The target was 8-oxo-dGTP diphosphatase from Pasteurellaceae, an enzyme that clears oxidized dGTP from the nucleotide pool. The site consisted mostly of loops, where glutamates lay among exposed hydrophobic side chains.

Target sequence: MDKKIIQVAAGIIRNEFGQIYLTQRLEGQDFAQSLEFPGGKVDAGETPEQALKRELEEEIGIVALNAELYERFQFEYPTKIISFFFYLVNEWIGEPFGREGQEGFWVEQHALDAGQFPPANAKLIHRLLNETHNFI

Starting antibody Fv: VH: EVQLVQSGAEVKKPGSSVKVSCKASGGIFSHSIISWVRQAPGQGLEWMGGILIIYDRTNYAQKFQGRVTITADESTSTAYMELSSLRSEDTAVYYCARKGGPGRSPGTISWGQGTLVTVSS VL: NFMLTQPHSVSESPGKTVTISCTRSSGKISDFAVYWYQQRPGSAPTTVIYRDKYRPSGVPDRFSGSIDSSSNSASLTISGLKTEDEADYYCQSQGNDMIYRVFGGGTKLTVL

The predicted pose of the binder on its target:
């Protein structure tokens, strides 16, 4: 039985203050929901970078001007495999906000906590945290 | 730093049109949203419309829909605002405003010096 | 779409503190960046606060901005008032479309 492979592109949107833009779906009174990087599925006929740019305008209302591939990996779930493409977005037009009803906020890069993200993101979060130690 | 220089003052008759220019320097022109904002004597700031230059996408305030046209010429780094069917109520200072550099350094909005348009018979 | 409502005028003595409110009529104020502009007579506006609370280079730290989600409003606070602060102050925000902008009606600050 072959698991379906789904490609996902997501953006690491970092401002001049060393803050990263993240989103979160709210679920009633339960506060165990994960933080997410904005992004989505790569559609047929798109590259991951094209999907990233489309999803960023759709979800958070920005036009990404550049994207640098930062991290690429796969993660296996019970019914599917997700192939992640994480891009560092260095320049954009507009101000991010949750266009699809999600909550959005800026988080200090050095204050990221892997426990607030899905397990698939652990390596990415550690890489981002290690950057702040090297650039003080 | 981004700087915006606007065309000079104009005196117009009712029913005519005016086209105000806004030349940008600094940064990458196509990476901007340019807004046009007017201020009648003794009044507040009123947004007229704007353009997302990279996609040539415009949005206009409902009040001005059908009378205002905003364009940009990337080869000269110049934005334009044309207001037609002028009335005495259109007498105002017209400003262009550019959101500062790319999102990584979005600090301030740069404002042009303003262009006085006087509409009188 | 939405309106931003400011008090028409405020006044206060030198050395004191004023707060100028900016209330959004629909949509969450916290979802969209708020800018504050100062306009002295005869001059183009200049930015004193961007993205809710940050000051551009050259703006004194006695200028501060804040958001209050419960009242759906933004505030500009000026402490240690000086006579040079006498000006008109405007808030500005956007809606879902990234080109669309709304300005508050403006607040005349008198320092006396």
């Amino acid at each position: 039985m072959d698991k379906k492979i789904i490609q996902v592109a997501a953006g690491i949107i970092r401002n001049e203050f060393g803050q990263i833009y993240l989103t979160q779906r709210l679920e009633g009174q339960d506060f165990a929901q994960s933080l997410e990087f904005p992004g989505g599925k790569v559609d047929a006929g798109e590259t991951p970078e094209q999907a990233l740019k489309r999803e960023l305008e759709e979800e958070i209302g920005i036009v990404a001007l550049n994207a640098e591939l930062y991290e690429r990996f796969q993660f296996e779930y019970p019914t599917k495999i997700i192939s992640f493409f994480f891009y560092l977005v260095n320049e954009w037009i507009g101000e991010p906000f949750g266009r699809e009803g999600q909550e959005g906020f800026w988080v200090e890069q050095h204050a990221l906590d892997a426990g607030q993200f899905p397990p698939a993101n652990a390596k990415l979060i550690h890489r981002l945290l290690n950057e702040t130690h090297n650039f003080i | 730093e981004v700087q915006l220089v606007q065309s000079g003052a104009e005196v117009k008759k009712p029913g005519s049109s005016v086209k105000v220019s806004c030349k940008a320097s600094g940064g990458i022109f196509s990476h901007s949203i340019i807004s046009w904002v007017r201020q009648a004597p003794g009044q507040g700031l009123e947004w007229m419309g704007g353009i997302l230059i990279i996609y040539d996408r415009t949005n206009y305030a409902q009040k001005f829909q059908g009378r205002v046209t905003i364009t940009a010429d990337e080869s000269t780094s110049t934005a334009y605002m044309e207001l037609s069917s002028l009335r005495s109520e259109d007498t105002a200072v017209y400003y262009c405003a550019r959101k500062g550099g790319p999102g990584r350094s979005p600090g301030t909005i740069s404002w042009g010096q303003g262009t006085l348009v006087t509409v009188s018979s | 779409n939405f309106m931003l409502t400011q008090p028409h005028s405020v006044s206060e003595s030198p050395g004191k503190t004023v707060t100028i409110s900016c209330t959004r009529s629909s949509g969450k104020i916290s979802d969209f960046a708020v800018y504050w502009y100062q306009q002295r007579p005869g001059s183009a506006p200049t930015t004193v606060i961007y993205r809710d609370k940050y000051r551009p280079s050259g703006v004194p730290d006695r200028f501060s901005g804040s958001i209050d989600s419960s009242s759906n409003s933004a505030s500009l606070t000026i402490s240690g008032l000086k006579t040079e602060d006498e000006a008109d102050y405007y808030c500005q925000s956007q809606g879902n479309d990234m080109i669309y902008r709304v300005f508050g009606g403006g607040t005349k600050l008198t320092v006396l």

All structures and effects on binding were computed rather than measured. Binder residues are marked VH or VL, unmarked residues belong to the target, and numbering is sequential along each chain.

The first mutant was VL Arg51Thr, in CDR-L2, where the arginine formed a salt bridge with Glu95 and lay against Trp106. The complex was predicted to be looser than with the starting design, which remained the baseline. The mutant could not be placed reliably on the target, but a short, neutral threonine presumably could not replace arginine's reach and charge.

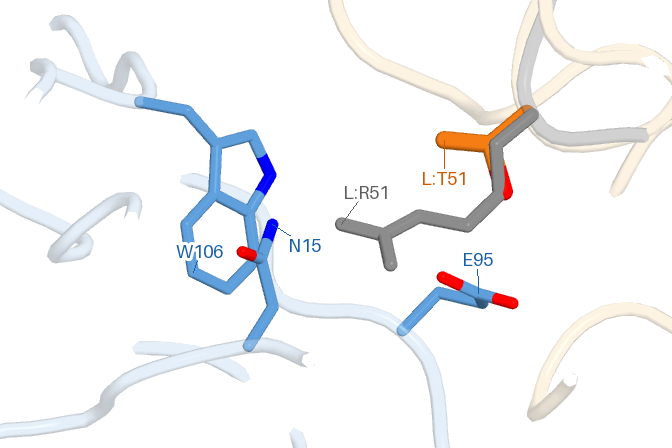
VL Arg51Thr is overlaid on the earlier pose, with the old side chain gray, the new one orange, and target residues Asn15, Glu95 and Trp106 blue. The close-ups each come from a single predicted structure, whose polar contacts are dashed; the description keeps to bonds found in a majority of the models.

VH Lys99Leu changed a CDR-H3 lysine that rested on Glu95 and paired with its charge. Binding was predicted to improve, and this became the baseline. Leucine made no consistent target contact, but VH Arg104 exchanged an unfavorable approach to Arg14 for a salt bridge with Glu91, and VL Met98 reached Ile93. The benefit may have been indirect, through the way the loop settled.

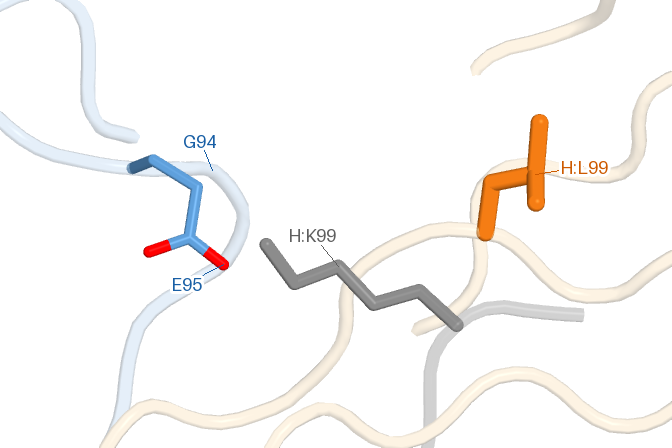
VH Lys99Leu is shown with Gly94 and Glu95.

VL Tyr54Trp and VL Gln94Lys came together. The CDR-L2 tyrosine lay against Phe17, while the CDR-L3 glutamine grazed Glu95 and Phe97. The pair seemed to hurt modelled binding and was dropped. Both new residues kept those contacts, and the bridge from VH Arg104 to Glu91 disappeared, but the contacts did not clearly explain the loss or implicate either mutation.

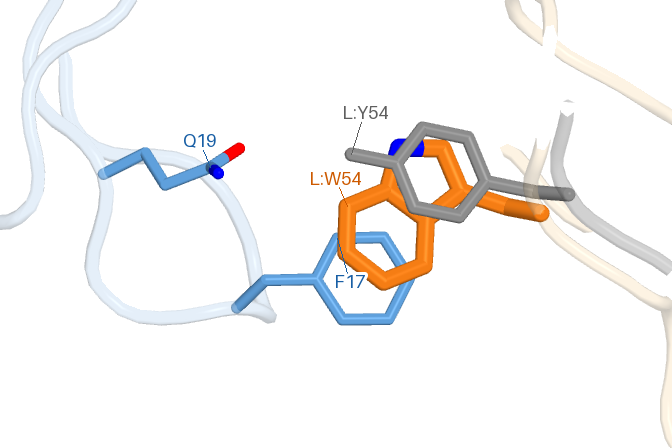
VL Tyr54Trp is shown with Phe17 and Gln19.

VL Tyr50Leu altered a framework residue that only brushed Phe17. The predicted complex was about as tight as the baseline, which was retained. Leucine found no regular partner, suggesting that the ring's marginal contact contributed little in this pose.

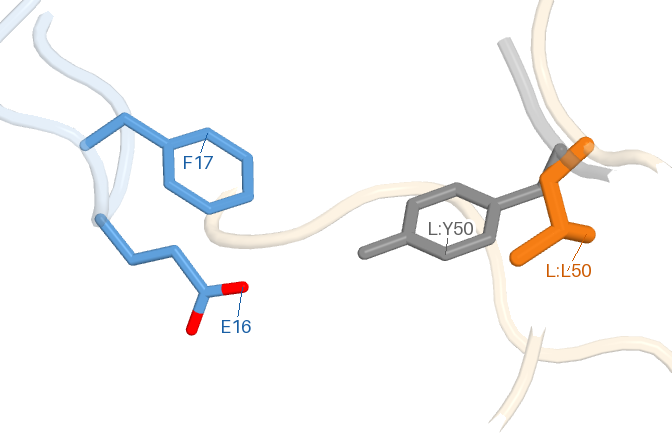
VL Tyr50Leu is shown beside Glu16 and Phe17.

VH Ser30Asp put a negative charge in CDR-H1, where serine just reached Ile93. Binding was expected to be essentially untouched, and the mutation was not kept. Aspartate made the same glancing contact, probably too peripheral to matter. Elsewhere, VL Arg51 gained a salt bridge to Glu95 as VH Arg104 lost its own to Glu91.

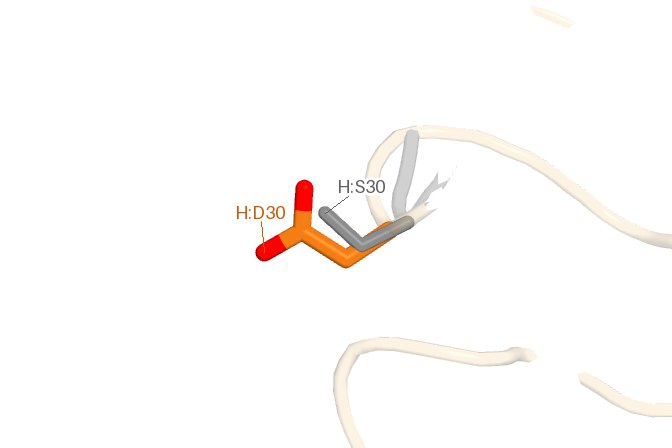
VH Ser30Asp is shown with no target residue near enough to draw.

The next mutant combined VH Arg104Ser and VL Arg51Tyr. The CDR-H3 arginine touched Asn90 and paired with Glu91, and the VL arginine leaned on Glu95. The combination seemed to hurt predicted binding badly and was discarded. No dependable pose emerged. Removing two positive charges facing an acidic surface was a plausible cause, though their shares could not be separated.

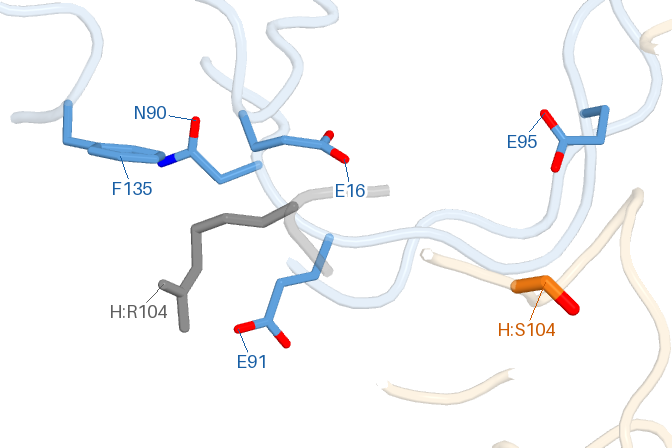
VH Arg104Ser is overlaid on the earlier pose near Glu16, Asn90 and Glu91.

VH Ser30Lys was paired with VH Gly103Ala. The serine skimmed Ile93, and the CDR-H3 glycine made a backbone hydrogen bond with Trp92. Computed binding was about the same, so the baseline stood. Lysine had no lasting contact, while alanine preserved the backbone bond and also rested against Trp92. There was apparently room for a methyl group in this loop arrangement.

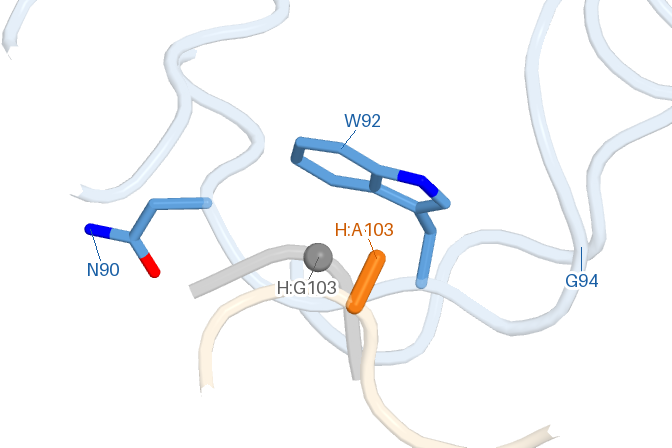
VH Gly103Ala is shown with Asn90, Trp92 and Gly94.

VH Gly103Phe and VL Arg51Asn replaced the same glycine, bonded to Trp92, and the arginine lying against Glu95. Binding was predicted to be severely compromised, and neither was kept. The pose was too uncertain to read. A phenyl ring might have crowded the loop, but losing the arginine could also have accounted for the result.

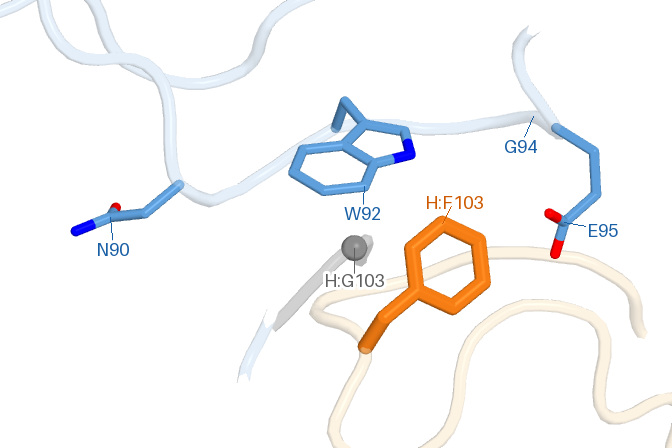
VH Gly103Phe is shown with Asn90, Trp92, Gly94 and Glu95.

VL Lys28Tyr changed a CDR-L1 lysine that formed a salt bridge with Glu103. It seemed not to matter for modelled binding and was left behind. Tyrosine made no stable contact, and the bridge from VH Arg104 to Glu91 also went. Neither ion pair appeared essential, as is common where water competes for surface charges.

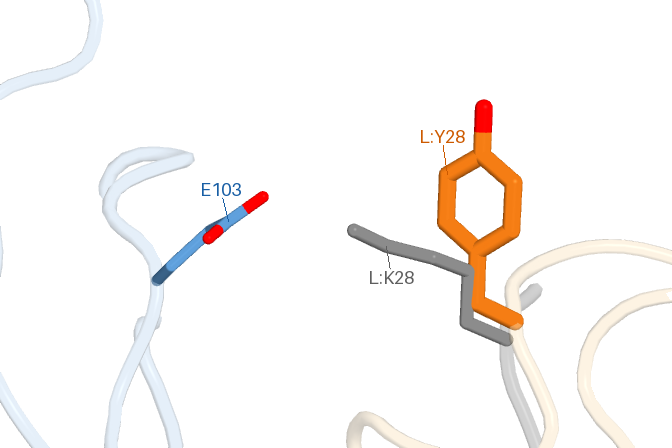
VL Lys28Tyr is shown with Glu103.

VL Arg51Ile changed only the arginine resting on Glu95. The complex was predicted to be far looser than the baseline, and the mutation was rejected. As with threonine, no trustworthy pose was found. Hydrophobic bulk seemed no substitute, and all the replacements here were consistent with a need for a long, positive side chain near the glutamates.

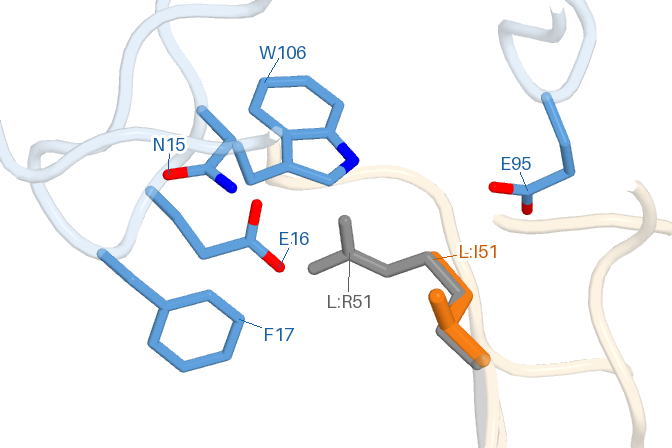
VL Arg51Ile is overlaid on the earlier pose near Glu16, Phe17, Glu95 and Trp106.

VH Tyr55Phe removed the hydroxyl from a CDR-H2 ring that sat against Val63. Binding was expected to stay much the same, and the baseline was unchanged. Phenylalanine still covered Val63, suggesting that the ring sufficed for this contact. Again VL Arg51 gained a bridge to Glu95 while VH Arg104 lost one to Glu91.

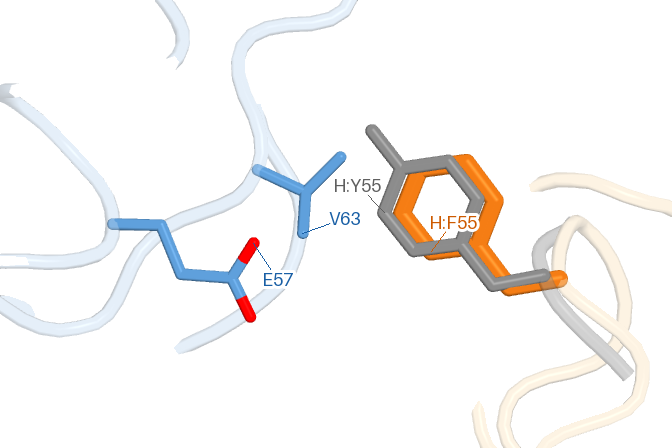
VH Tyr55Phe is shown with Glu57 and Val63.

VH Gly101Pro and VH Pro102Gly moved a proline one place back in CDR-H3. The original glycine grazed Gly94, and the proline lightly touched Glu91 and Trp92. The swap seemed to help predicted binding greatly and became the baseline. VH Pro101 only brushed Leu65, Glu91 and Trp92, but VH Gly102 took over the backbone hydrogen bond to Trp92 from VH Gly103, which now bonded to the backbone of Glu16. VL Tyr50 also gained a hydrogen bond to Glu16 and VL Met98 reached Gly61, although VH Arg104 lost its Glu91 bridge. Proline restricts the backbone and lacks an amide hydrogen, so the exchange probably let the loop pair its main chain with the target in a better register.

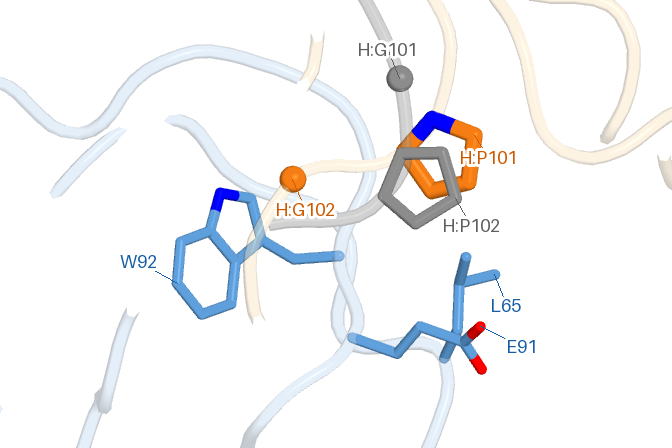
VH Gly101Pro and VH Pro102Gly are shown with Leu65, Glu91 and Trp92.

VH Gly103Met came with VL Phe32Val. The glycine now held the Glu16 backbone, and the CDR-L1 phenylalanine lay against Phe97. The modelled complex was much looser, and the pair was dropped. Methionine contacted Asn15, Asn90 and Ile136 without the Glu16 bond, while valine still touched Phe97. VH Arg104 lost its hold on Asn90, and VL Tyr50 its bond to Glu16. Added bulk may have displaced CDR-H3, though the missing VL ring could have contributed.

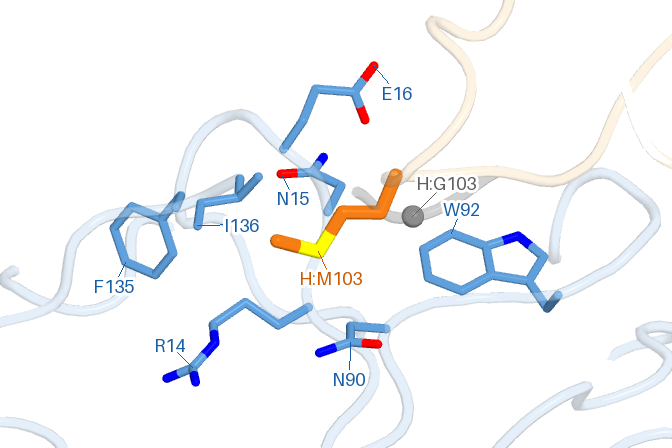
VH Gly103Met is shown with neighbors including Asn15, Glu16, Asn90 and Ile136.

VL Asp31Asn and VL Ala33Asn both fell in CDR-L1. The aspartate lay at the edge of Pro96, Phe97 and Glu103, and the alanine touched Glu95. Binding was predicted to improve, and both were carried forward. VL Asn31 hydrogen-bonded to the Gly98 backbone, and VL Asn33 added a hydrogen bond to its contact with Glu95. VH Leu99 reached Glu95, VH Arg104 regained Glu91 and VL Met98 met Glu57, while VL Tyr50 released Glu16 and VL Arg51 left Glu95. Shedding a negative charge and adding amide donors probably suited this acidic patch, though neither mutation was tested alone.

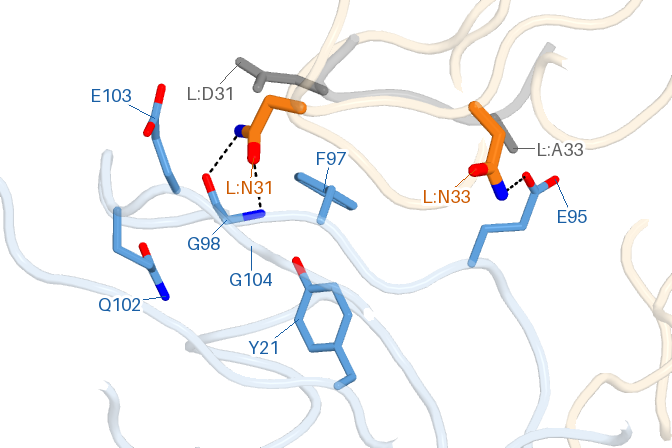
VL Asp31Asn and VL Ala33Asn are shown with Glu95, Phe97, Gly98 and Glu103.

VH Leu99Phe was combined with VH Arg104Asn. Leucine rested on Gly94 and Glu95, while arginine hydrogen-bonded to Asn90 and paired with Glu91. Together they seemed to hurt computed binding, so the baseline stayed. Phenylalanine made no persistent contact, and asparagine kept the backbone bond and packing with Asn90 but lost the other hydrogen bond and the salt bridge. Contacts also shifted farther away, with VH Ile54 leaving Ile93 and VL Asn31 leaving Gly98, which suggested a wider change in fit.

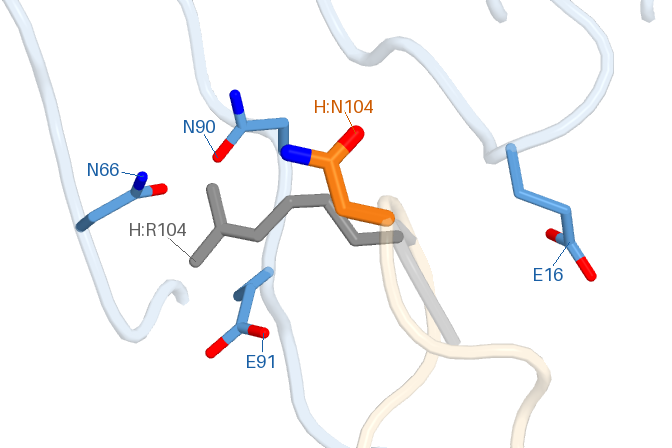
VH Arg104Asn is shown with Glu16, Asn66, Asn90 and Glu91.

VH Tyr55Asn and VH Gly103Tyr replaced the ring against Val63 and the glycine bonded to Glu16. Binding was expected to suffer greatly, and the mutant was set aside. Asparagine lost Val63, and the new tyrosine lay on Glu91 and Trp92 without the Glu16 bond. The backbone bonds from VH Gly102 to Trp92 and VH Arg104 to Asn90 also vanished. A large side chain again seemed to disrupt the loop, although the lost Val63 contact may have shared the blame.

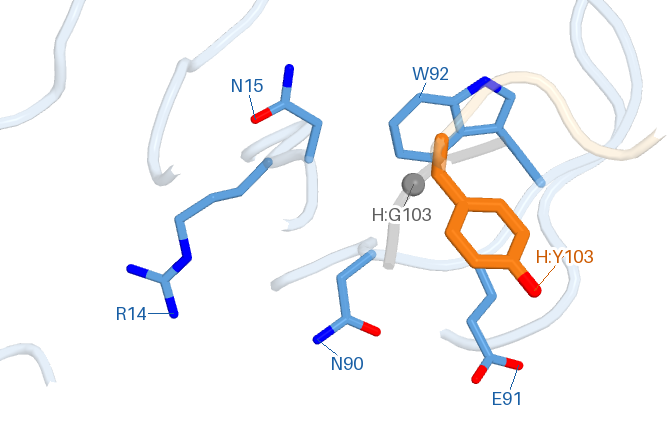
VH Gly103Tyr is shown with Arg14, Asn15, Asn90, Glu91 and Trp92.

VH Gly102Lys added a long, charged side chain to the residue bonded to the Trp92 backbone. The complex was predicted to be looser than the baseline, and glycine was retained. Lysine kept that bond, lay against Trp92, Gly94 and Glu95, and formed a salt bridge with Glu95. However, VH Leu99 lost Gly94 and VL Asn31 lost Gly98. The new contacts perhaps failed to repay the disturbance to their neighbors and the loss of glycine's backbone freedom.

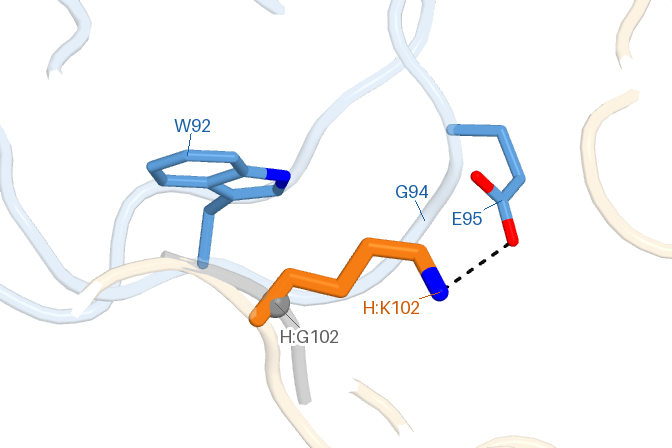
VH Gly102Lys is shown with Trp92, Gly94 and Glu95.

The best design overall carried VH Lys99Leu, VH Gly101Pro, VH Pro102Gly, VL Asp31Asn and VL Ala33Asn. It was predicted to bind far better than the start, with a confidently modelled interface.

Final design: VH: EVQLVQSGAEVKKPGSSVKVSCKASGGIFSHSIISWVRQAPGQGLEWMGGILIIYDRTNYAQKFQGRVTITADESTSTAYMELSSLRSEDTAVYYCARLGPGGRSPGTISWGQGTLVTVSS VL: NFMLTQPHSVSESPGKTVTISCTRSSGKISNFNVYWYQQRPGSAPTTVIYRDKYRPSGVPDRFSGSIDSSSNSASLTISGLKTEDEADYYCQSQGNDMIYRVFGGGTKLTVL

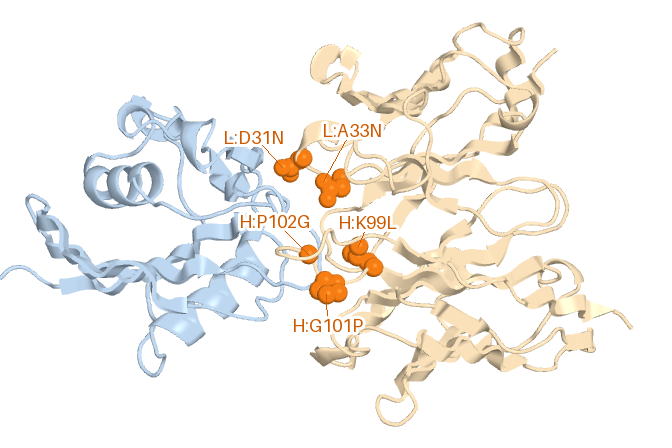
The final complex is shown with the target pale blue, the binder pale orange and the side chains that differ from the start as orange spheres.

Taken together, the predictions favored a CDR-H3 that met this target through its backbone. With proline at VH 101, VH Gly102, Gly103 and Arg104 bonded to the target's Trp92, Glu16 and Asn90, respectively. Leucine was preferred to lysine at VH 99. The acidic surface favored the asparagine pair at VL 31 and 33, and arginine at VL 51, which ended up paired with Glu16.

Around these polar contacts lay hydrophobic ones, mostly not tested individually. VH His31, Ile33, Leu52 and Ile54 gathered around the target's Ile93, an aromatic ring at VH 55 covered Val63, VL Phe32 met Phe97, and VL Met98 lay along Gly61 to Val63. VH 30, VL 28 and VL 50 tolerated the substitutions tried. The predictions argued against replacing VL Arg51 and, from paired mutations only, against bulk at VH 103 or shortening VH Arg104. They also disfavored lysine at VH 99 or 102, where a salt bridge to Glu95 appeared to be worth less than the fit of the loop.